# Side-chain replacements in a nanobody against a DUF6894 domain

A helical phenylalanine, with leucines and both acidic and basic residues nearby, marks the site studied here on a DUF6894 domain-containing protein from Sphingomonadales. All structures and effects come from prediction, and real binding may differ.

Target: MARYNIELRTESRVSETLQVEKADLTELRIEVARFVGDLLKDHANQIWIDEDWRVDVTDQTGLILYVMQITATNSAATAPLRR

Starting nanobody: QVQLVESGGGLVQAGDSLRLSCAASGRSFSYYSMAWFRQAPGKEREFVAAINANGDKTYYADSVRGRFTISKDNAKNTVNLRMNSLKSEDTAIYYCAAKMLWSERLNPRPESYSYWGQGTQVTVSS

The two are predicted to dock like this:
């Protein structure tokens, strides 16, 4: 078991860092993908407002192991509705 | 998915203290920010207190600041609300709520929370 950090950042929100323990990197990567899926489900409208979410996964020394980015953008046709 | 169950409500006298608990079942409790809301008869559900996922940032409605304390125990999968110096206007059904991450610091709205408990009644008699 090793300890890792998951940090989420968006343009409008303060970065949050979570700790997880996983036995191997394959399990860690799967957990990160599930975490992002749950974030999108719980905050489905927010991705259209902030537009860019970045998730960094680091080990205890601060070495970045995985990065996931999620982007959603209104086209010119819907830009006035963004707010 | 998270299921939430509140407990600890009851009938107390004004000036008393009471501790509410919210037990969470499901995976990854440490990813969720938690909040307490309350609803008195004939009123809209109102924010009481919130705590971020890590448990190190707390937020309170002005009406309860200094009297209520929210805390999160990730080892027990619980969030607690310690209520001191209770007043008759604190009488309400208290609800535990959860969402992934981002505790809102200003005027948290019920619509931003994804998971809700069934509520526990707190009655404060004068």
């Amino acid at each position: 078991m090793a300890r890792y950090n998951i940090e989420l950042r968006t343009e409008s929100r303060v970065s949050e860092t979570l700790q997880v323990e996983k036995a191997d990197l394959t399990e860690l990567r799967i957990e990160v993908a599930r975490f992002v899926g749950d974030l999108l489900k719980d905050h489905a409208n927010q991705i259209w407002i902030d537009e860019d979410w970045r998730v960094d996964v680091t080990d205890q020394t601060g070495l970045i192991l995985y990065v996931m980015q999620i982007t959603a953008t209104n086209s010119a046709a819907t830009a006035p509705l963004r707010r | 998915q998270v299921q939430l169950v509140e407990s600890g409500g009851g009938l107390v006298q004004a000036g008393d203290s009471l501790r509410l608990s919210c037990a969470a079942s499901g995976r990854s409790f440490s990813y969720y920010s938690m909040a307490w809301f309350r609803q008195a008869p004939g009123k809209e559900r109102e924010f009481v207190a919130a705590i971020n996922a890590n448990g190190d940032k707390t937020y309170y409605a002005d009406s309860v600041r200094g009297r209520f304390t929210i805390s999160k125990d990730n080892a027990k999968n619980t969030v607690n609300l310690r209520m001191n110096s209770l007043k008759s206007e604190d009488t309400a059904i208290y609800y535990c709520a959860a969402k992934m991450l981002w505790s809102e610091r200003l005027n948290p709205r019920p619509e931003s929370y994804s998971y809700w408990g069934q509520g526990t009644q707190v009655t404060v008699s004068s």

Numbering is sequential along each chain, not by an antibody scheme. Every replacement is in the binder and is made on the working design, the best so far.

## 1. S30N and W102T

S30 in CDR1 grazes target L18, while W102 in CDR3 packs against target L8, T10, R13, E16, H43 and W53. The replacements leave a weaker predicted binder and are not kept. N30 makes only marginal contacts, and T102 just a hydrogen bond to target E16. Losing the broad indole surface with nothing in its place is the likely cost.

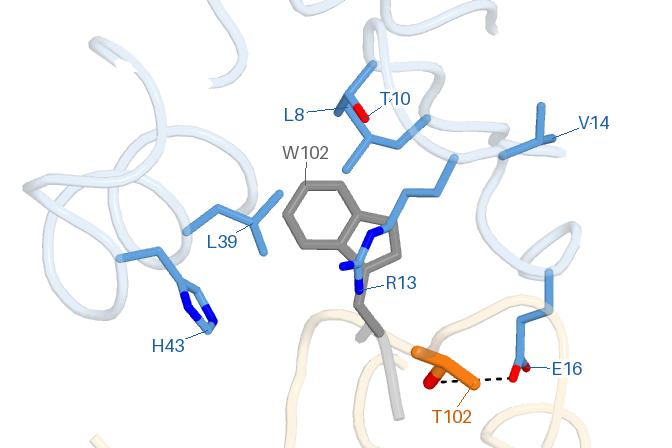
W102T near target L8, T10, R13 and H43, with the old side chain gray, the new one orange and target residues blue. In every panel, a dashed line is a polar contact in that particular model; only those that persist from model to model count as bonds in the text.

## 2. S30P, Y31F and L101T

S30 is peripheral, but Y31 packs against target L18, V20, E31 and F35 and hydrogen-bonds to E31. L101 contacts target L8, L18, F35 and L39. Once these replacements are made, the modelled interaction is severely undermined, and no reliable pose emerges. The missing hydroxyl, the smaller and more polar threonine, or the rigid proline could each contribute.

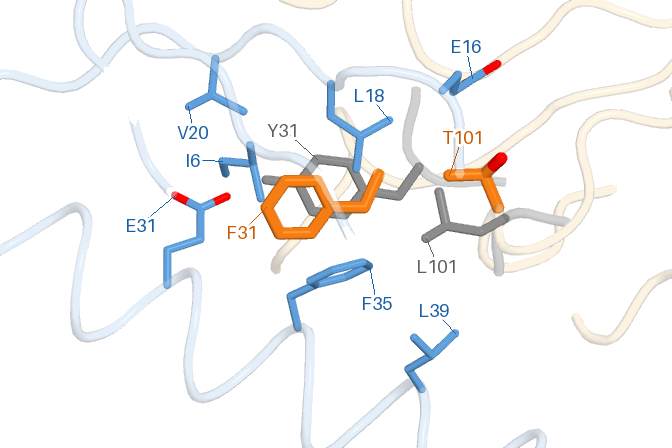
Y31F and L101T with target L18, E31, F35 and L39.

## 3. Y32L and S114G

Y32 in CDR1 and S114 in CDR3 each just brush target D42. Compared with the working design, this variant shows a large loss of predicted affinity and cannot be placed with confidence. Such faint contacts do not explain the result; an effect on loop shape is possible.

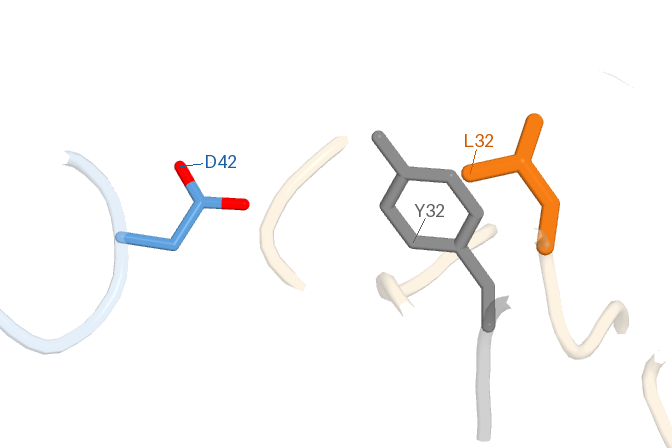
Y32L beside target D42.

## 4. L101F and S114H

L101 lies against the target's hydrophobic L8, L18, F35 and L39, and S114 at the edge of D42. The pair leaves an about equally good predicted binder, so the starting design stays. F101 packs on target S15, L18 and F35, and H114 grazes H43. The ring appears to trade one set of nonpolar contacts for another.

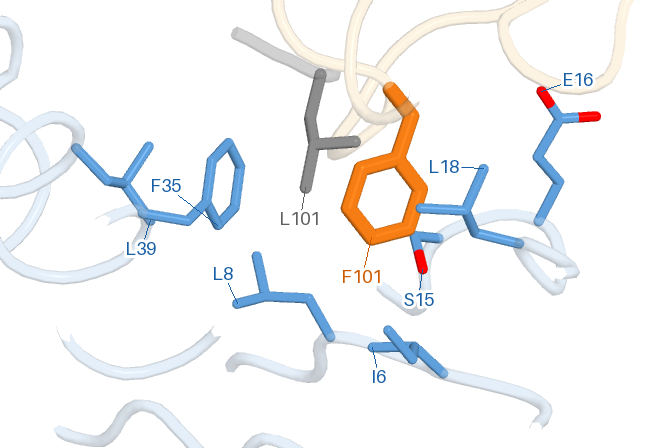
L101F among target L8, S15, L18, F35 and L39.

## 5. W102N and S103M

W102 covers the target patch around L8, H43 and W53, whereas S103 scarcely reaches E16. Once both are replaced, the modelled interaction is strengthened, and this variant becomes the working design. N102 has no persistent contact, but M103 packs on target L8, H43 and W53, and its backbone hydrogen-bonds to R13. Methionine seems to take over much of the tryptophan's role, a compensation that variant 1 lacks.

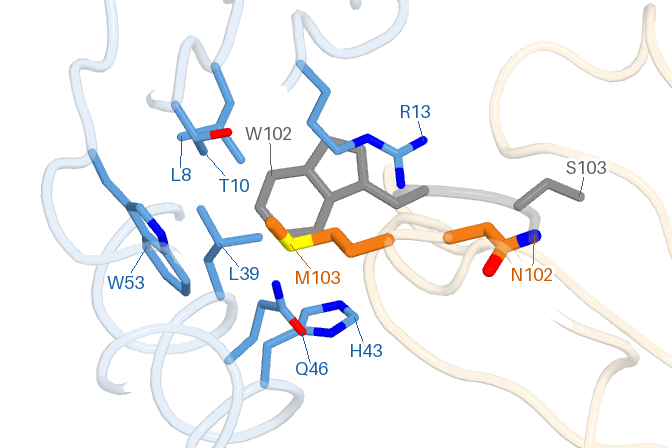
W102N and S103M near target L8, R13, H43 and W53.

## 6. M100D and L101F

M100 packs on target F35, D38, L39 and D42, and L101 on L8, E16, L18, F35 and L39. Both form backbone hydrogen bonds to H43. Relative to the working design, predicted affinity falls, and the pair is set aside. D100 keeps F35 and L39 and hydrogen-bonds to H43, while F101 contacts S15, L18 and F35. Reduced coverage of target L8 and the loss of some CDR2 contacts with E16 may account for the decline.

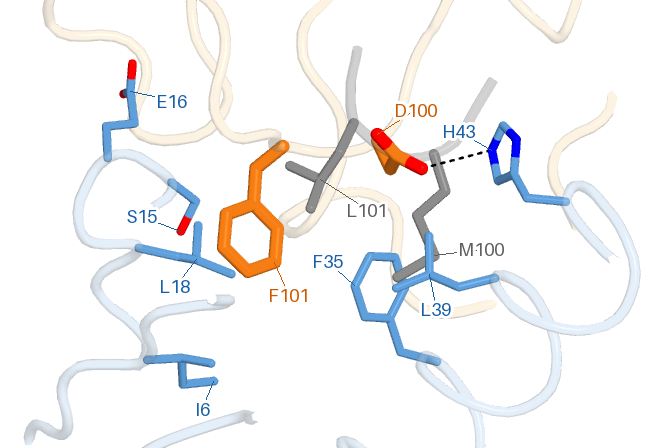
M100D and L101F with target L18, F35, L39 and H43.

## 7. R27H and M100Y

R27 in CDR1 forms a salt bridge with target E31, although it also lies near the like-charged R34. M100 rests on the target helix from F35 to D42. The replacements leave a much weaker predicted binder. Y100 preserves that packing and adds a hydrogen bond to the F35 backbone, but H27 only grazes R34. The broken salt bridge is a plausible cause, though the bulkier tyrosine may also matter.

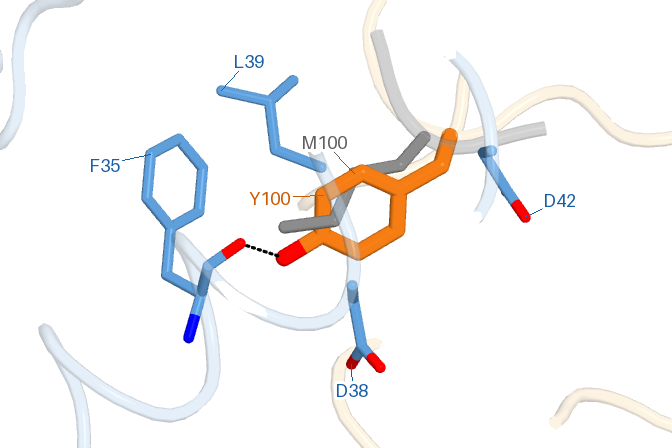
M100Y against target F35, D38, L39 and D42.

## 8. R27M, Y32I and K99R

R27 pairs with target E31, Y32 lightly touches D42, and K99 in CDR3 skims D42 and H43. With all three replaced, the modelled interaction is greatly undermined. M27 and I32 make no lasting contact, R99 remains marginal, and binder N54 loses its hydrogen bond to target E16. Removing the charge at 27 and the ring at 32 may both be costly.

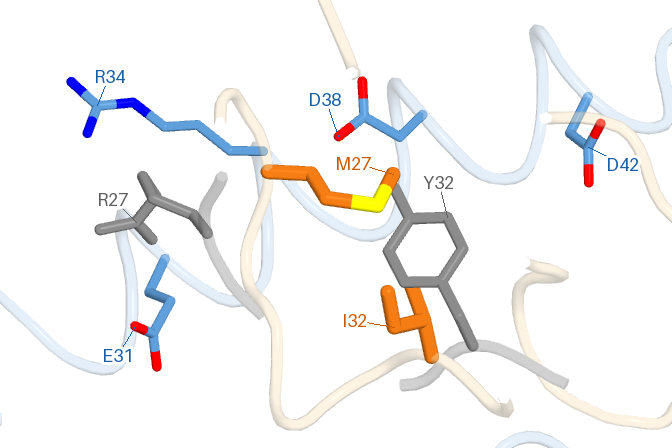
R27M and Y32I near target E31, R34, D38 and D42.

## 9. A53Q and S114N

The backbone of A53 in CDR2 hydrogen-bonds to target E16, and S114 grazes D42. Against the working design, the variant shows a loss of predicted affinity. Q53 hydrogen-bonds to target E16 and the T17 backbone and packs on L18, while N114 remains peripheral. However, binder N52 and the N54 backbone lose their bonds to E16, suggesting that the longer side chain gains its contacts by displacing its neighbors.

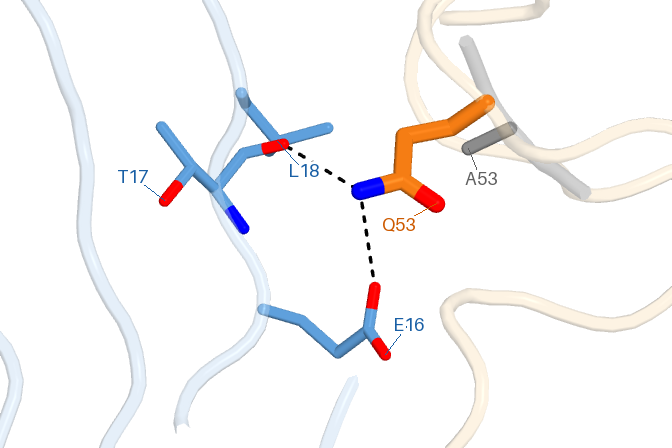
A53Q beside target E16, T17 and L18.

## 10. R27G and R105G

R27 supplies the salt bridge to target E31, while R105 in CDR3 sits near the like-charged target R13. The two glycines leave a far weaker predicted binder. Neither holds a contact, and binder N54 again loses its bond to target E16. Any relief of repulsion is apparently outweighed by the lost bridge or by added loop flexibility.

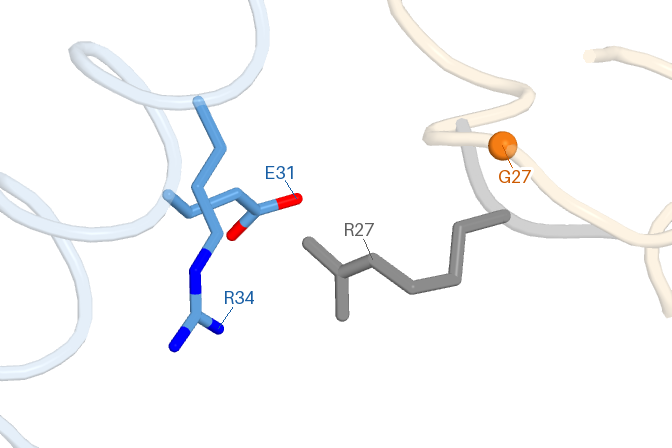
R27G near target E31 and R34.

## 11. S30V, N52S and A53N

S30 brushes target L18, while N52 and the A53 backbone hydrogen-bond to E16. After these replacements, the modelled interaction is sharply weakened. V30 packs on target V20 and N53 on L18, but S52 hardly reaches E16. Binder N54 also loses its bond to E16, and L101 its packing on L18. The new contacts probably fail to offset a disturbance extending from CDR2 into CDR3.

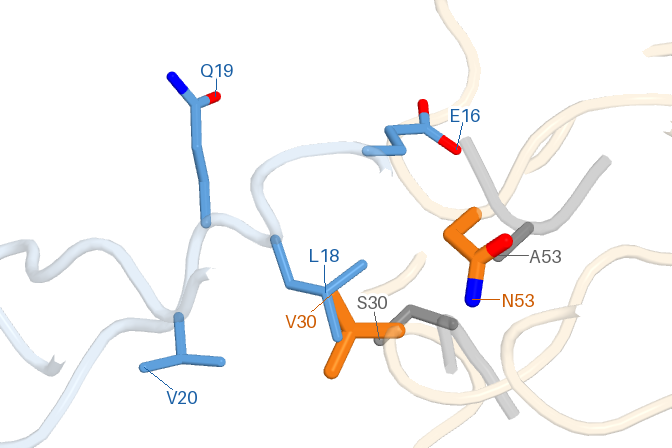
S30V and A53N with target E16, L18, Q19 and V20.

## 12. M100D, L101F and N102W

M100 and L101 cover the target surface around F35 and L39, whereas N102 has no stable contact. Compared with the working design, this variant gains predicted affinity and is carried forward.

W102 packs on target L8, T10, R13, S15 and W53, with a backbone hydrogen bond to R13. F101 contacts L8, S15, L18 and F35. D100 hydrogen-bonds to H43, although it lies near the like-charged D42. Only N102W separates this sequence from variant 6, so tryptophan accounts for the reversal in this background, probably through its broad packing. The gain comes despite the loss of the N52 and A53 bonds to target E16.

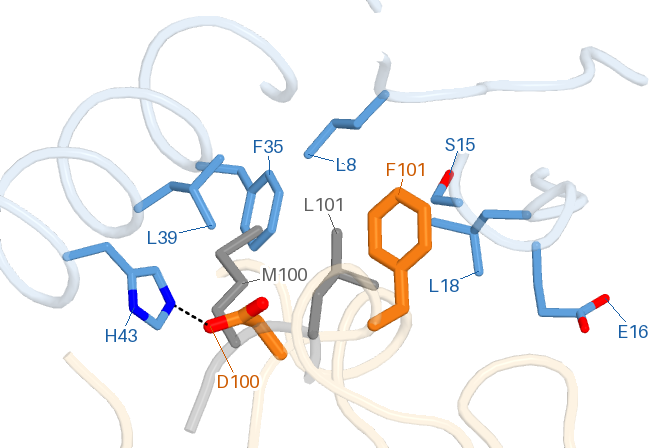
M100D and L101F among target L8, S15, L18, F35, L39 and H43.

## 13. R109P and S114N

Neither R109 nor S114, both in CDR3, steadily touches the target in the new working design. Replacing them leaves an about equally good predicted binder, and variant 12 is retained. P109 stays out of contact, N114 packs on target D42, and binder M103 loses its packing on H43. These small changes may cancel.

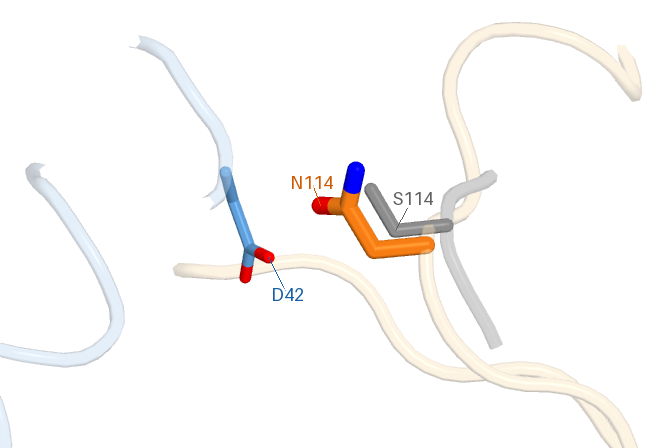
S114N beside target D42.

## 14. Y32F and E104M

Y32 now packs on target F35, and E104 in CDR3 grazes R13. Once both are replaced, the modelled interaction is strongly undermined. F32 loses steady contact, and M104 only skims target V14 and S15. Binder Q1, K57 and D100 also lose contacts with target D38, E16 and F35, respectively. The tyrosine hydroxyl or the glutamate's charge may help position the loops, but their effects are not separated here.

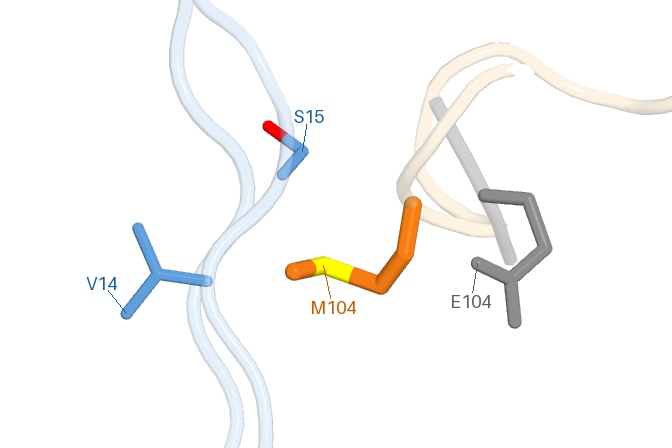
E104M near target V14 and S15, with the old binder laid onto the new pose.

## 15. Y31R and N54I

Y31 packs on target I6, L18, E31 and F35 and hydrogen-bonds to E31. N54 bonds to the backbone of target T17 and Q19 and packs on L18. Relative to the working design, predicted affinity drops steeply, and no dependable pose is found. Arginine likely suits the largely nonpolar patch poorly, and an isoleucine side chain cannot hydrogen-bond to the strand.

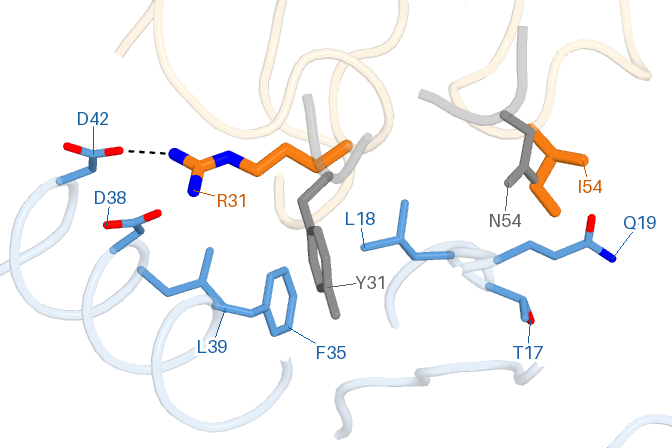
Y31R and N54I with target T17, L18, Q19 and F35.

## 16. Y32R, F101W and R105Q

Y32 and F101 both pack on target F35, and F101 also reaches L8, S15 and L18. R105 has no persistent contact. The replacements leave a much weaker predicted binder whose placement is uncertain. A charge beside F35 or an oversized ring at 101 could be responsible.

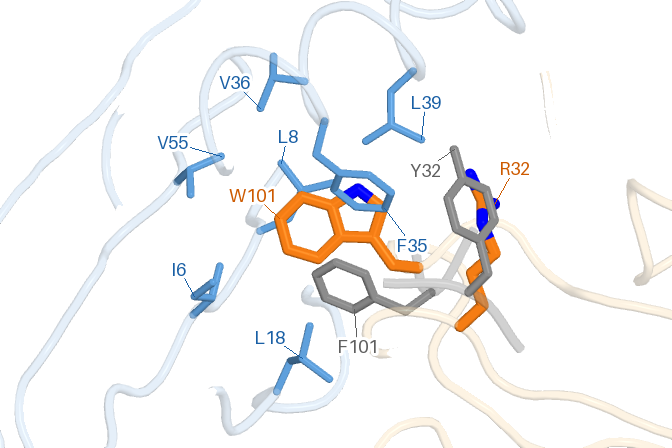
Y32R and F101W near target L8, L18, F35 and L39.

## Final design and preferences of the site

Variant 12 is the best overall, differing from the start by M100D, L101F and S103M. It is predicted to bind far better than the starting nanobody, with moderate confidence in the interface.

Final sequence: QVQLVESGGGLVQAGDSLRLSCAASGRSFSYYSMAWFRQAPGKEREFVAAINANGDKTYYADSVRGRFTISKDNAKNTVNLRMNSLKSEDTAIYYCAAKDFWMERLNPRPESYSYWGQGTQVTVSS

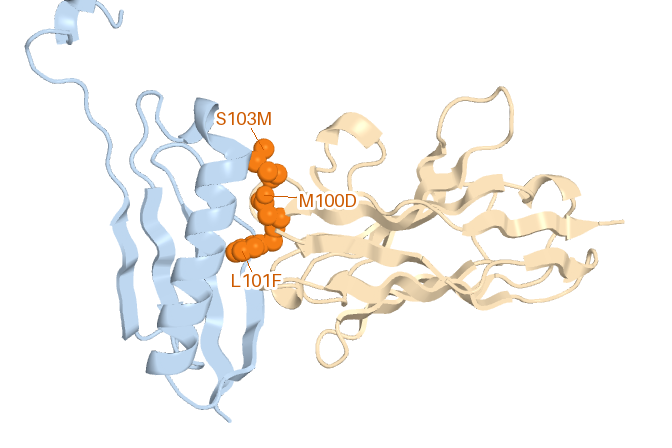
The final complex, with the target pale blue, the binder pale orange and side chains that differ from the start as orange spheres.

The predictions favor broad hydrophobic coverage of target L8, L18, F35, L39 and W53. CDR3 supplies much of it through leucine or phenylalanine at 101, tryptophan at 102 and methionine at 103. Position 100 accepts methionine or aspartate, but the D100 and F101 pair is favorable only with W102, which has the clearest individual support.

Around this core, the favored binder keeps Y31 and Y32 against target F35, with Y31 also bonding to E31. R27 provides a positive charge for the acidic helix, pairing with E31 earlier and D38 finally. N54 bonds to the target strand backbone, K57 pairs with E16, and Y115 bonds to D42. Positions 109 and 114 appear more permissive.

The predictions disfavor shrinking 102 without a hydrophobic substitute, enlarging A53, and replacing R27, Y31 or Y32, although each of these changes is tested only alongside others.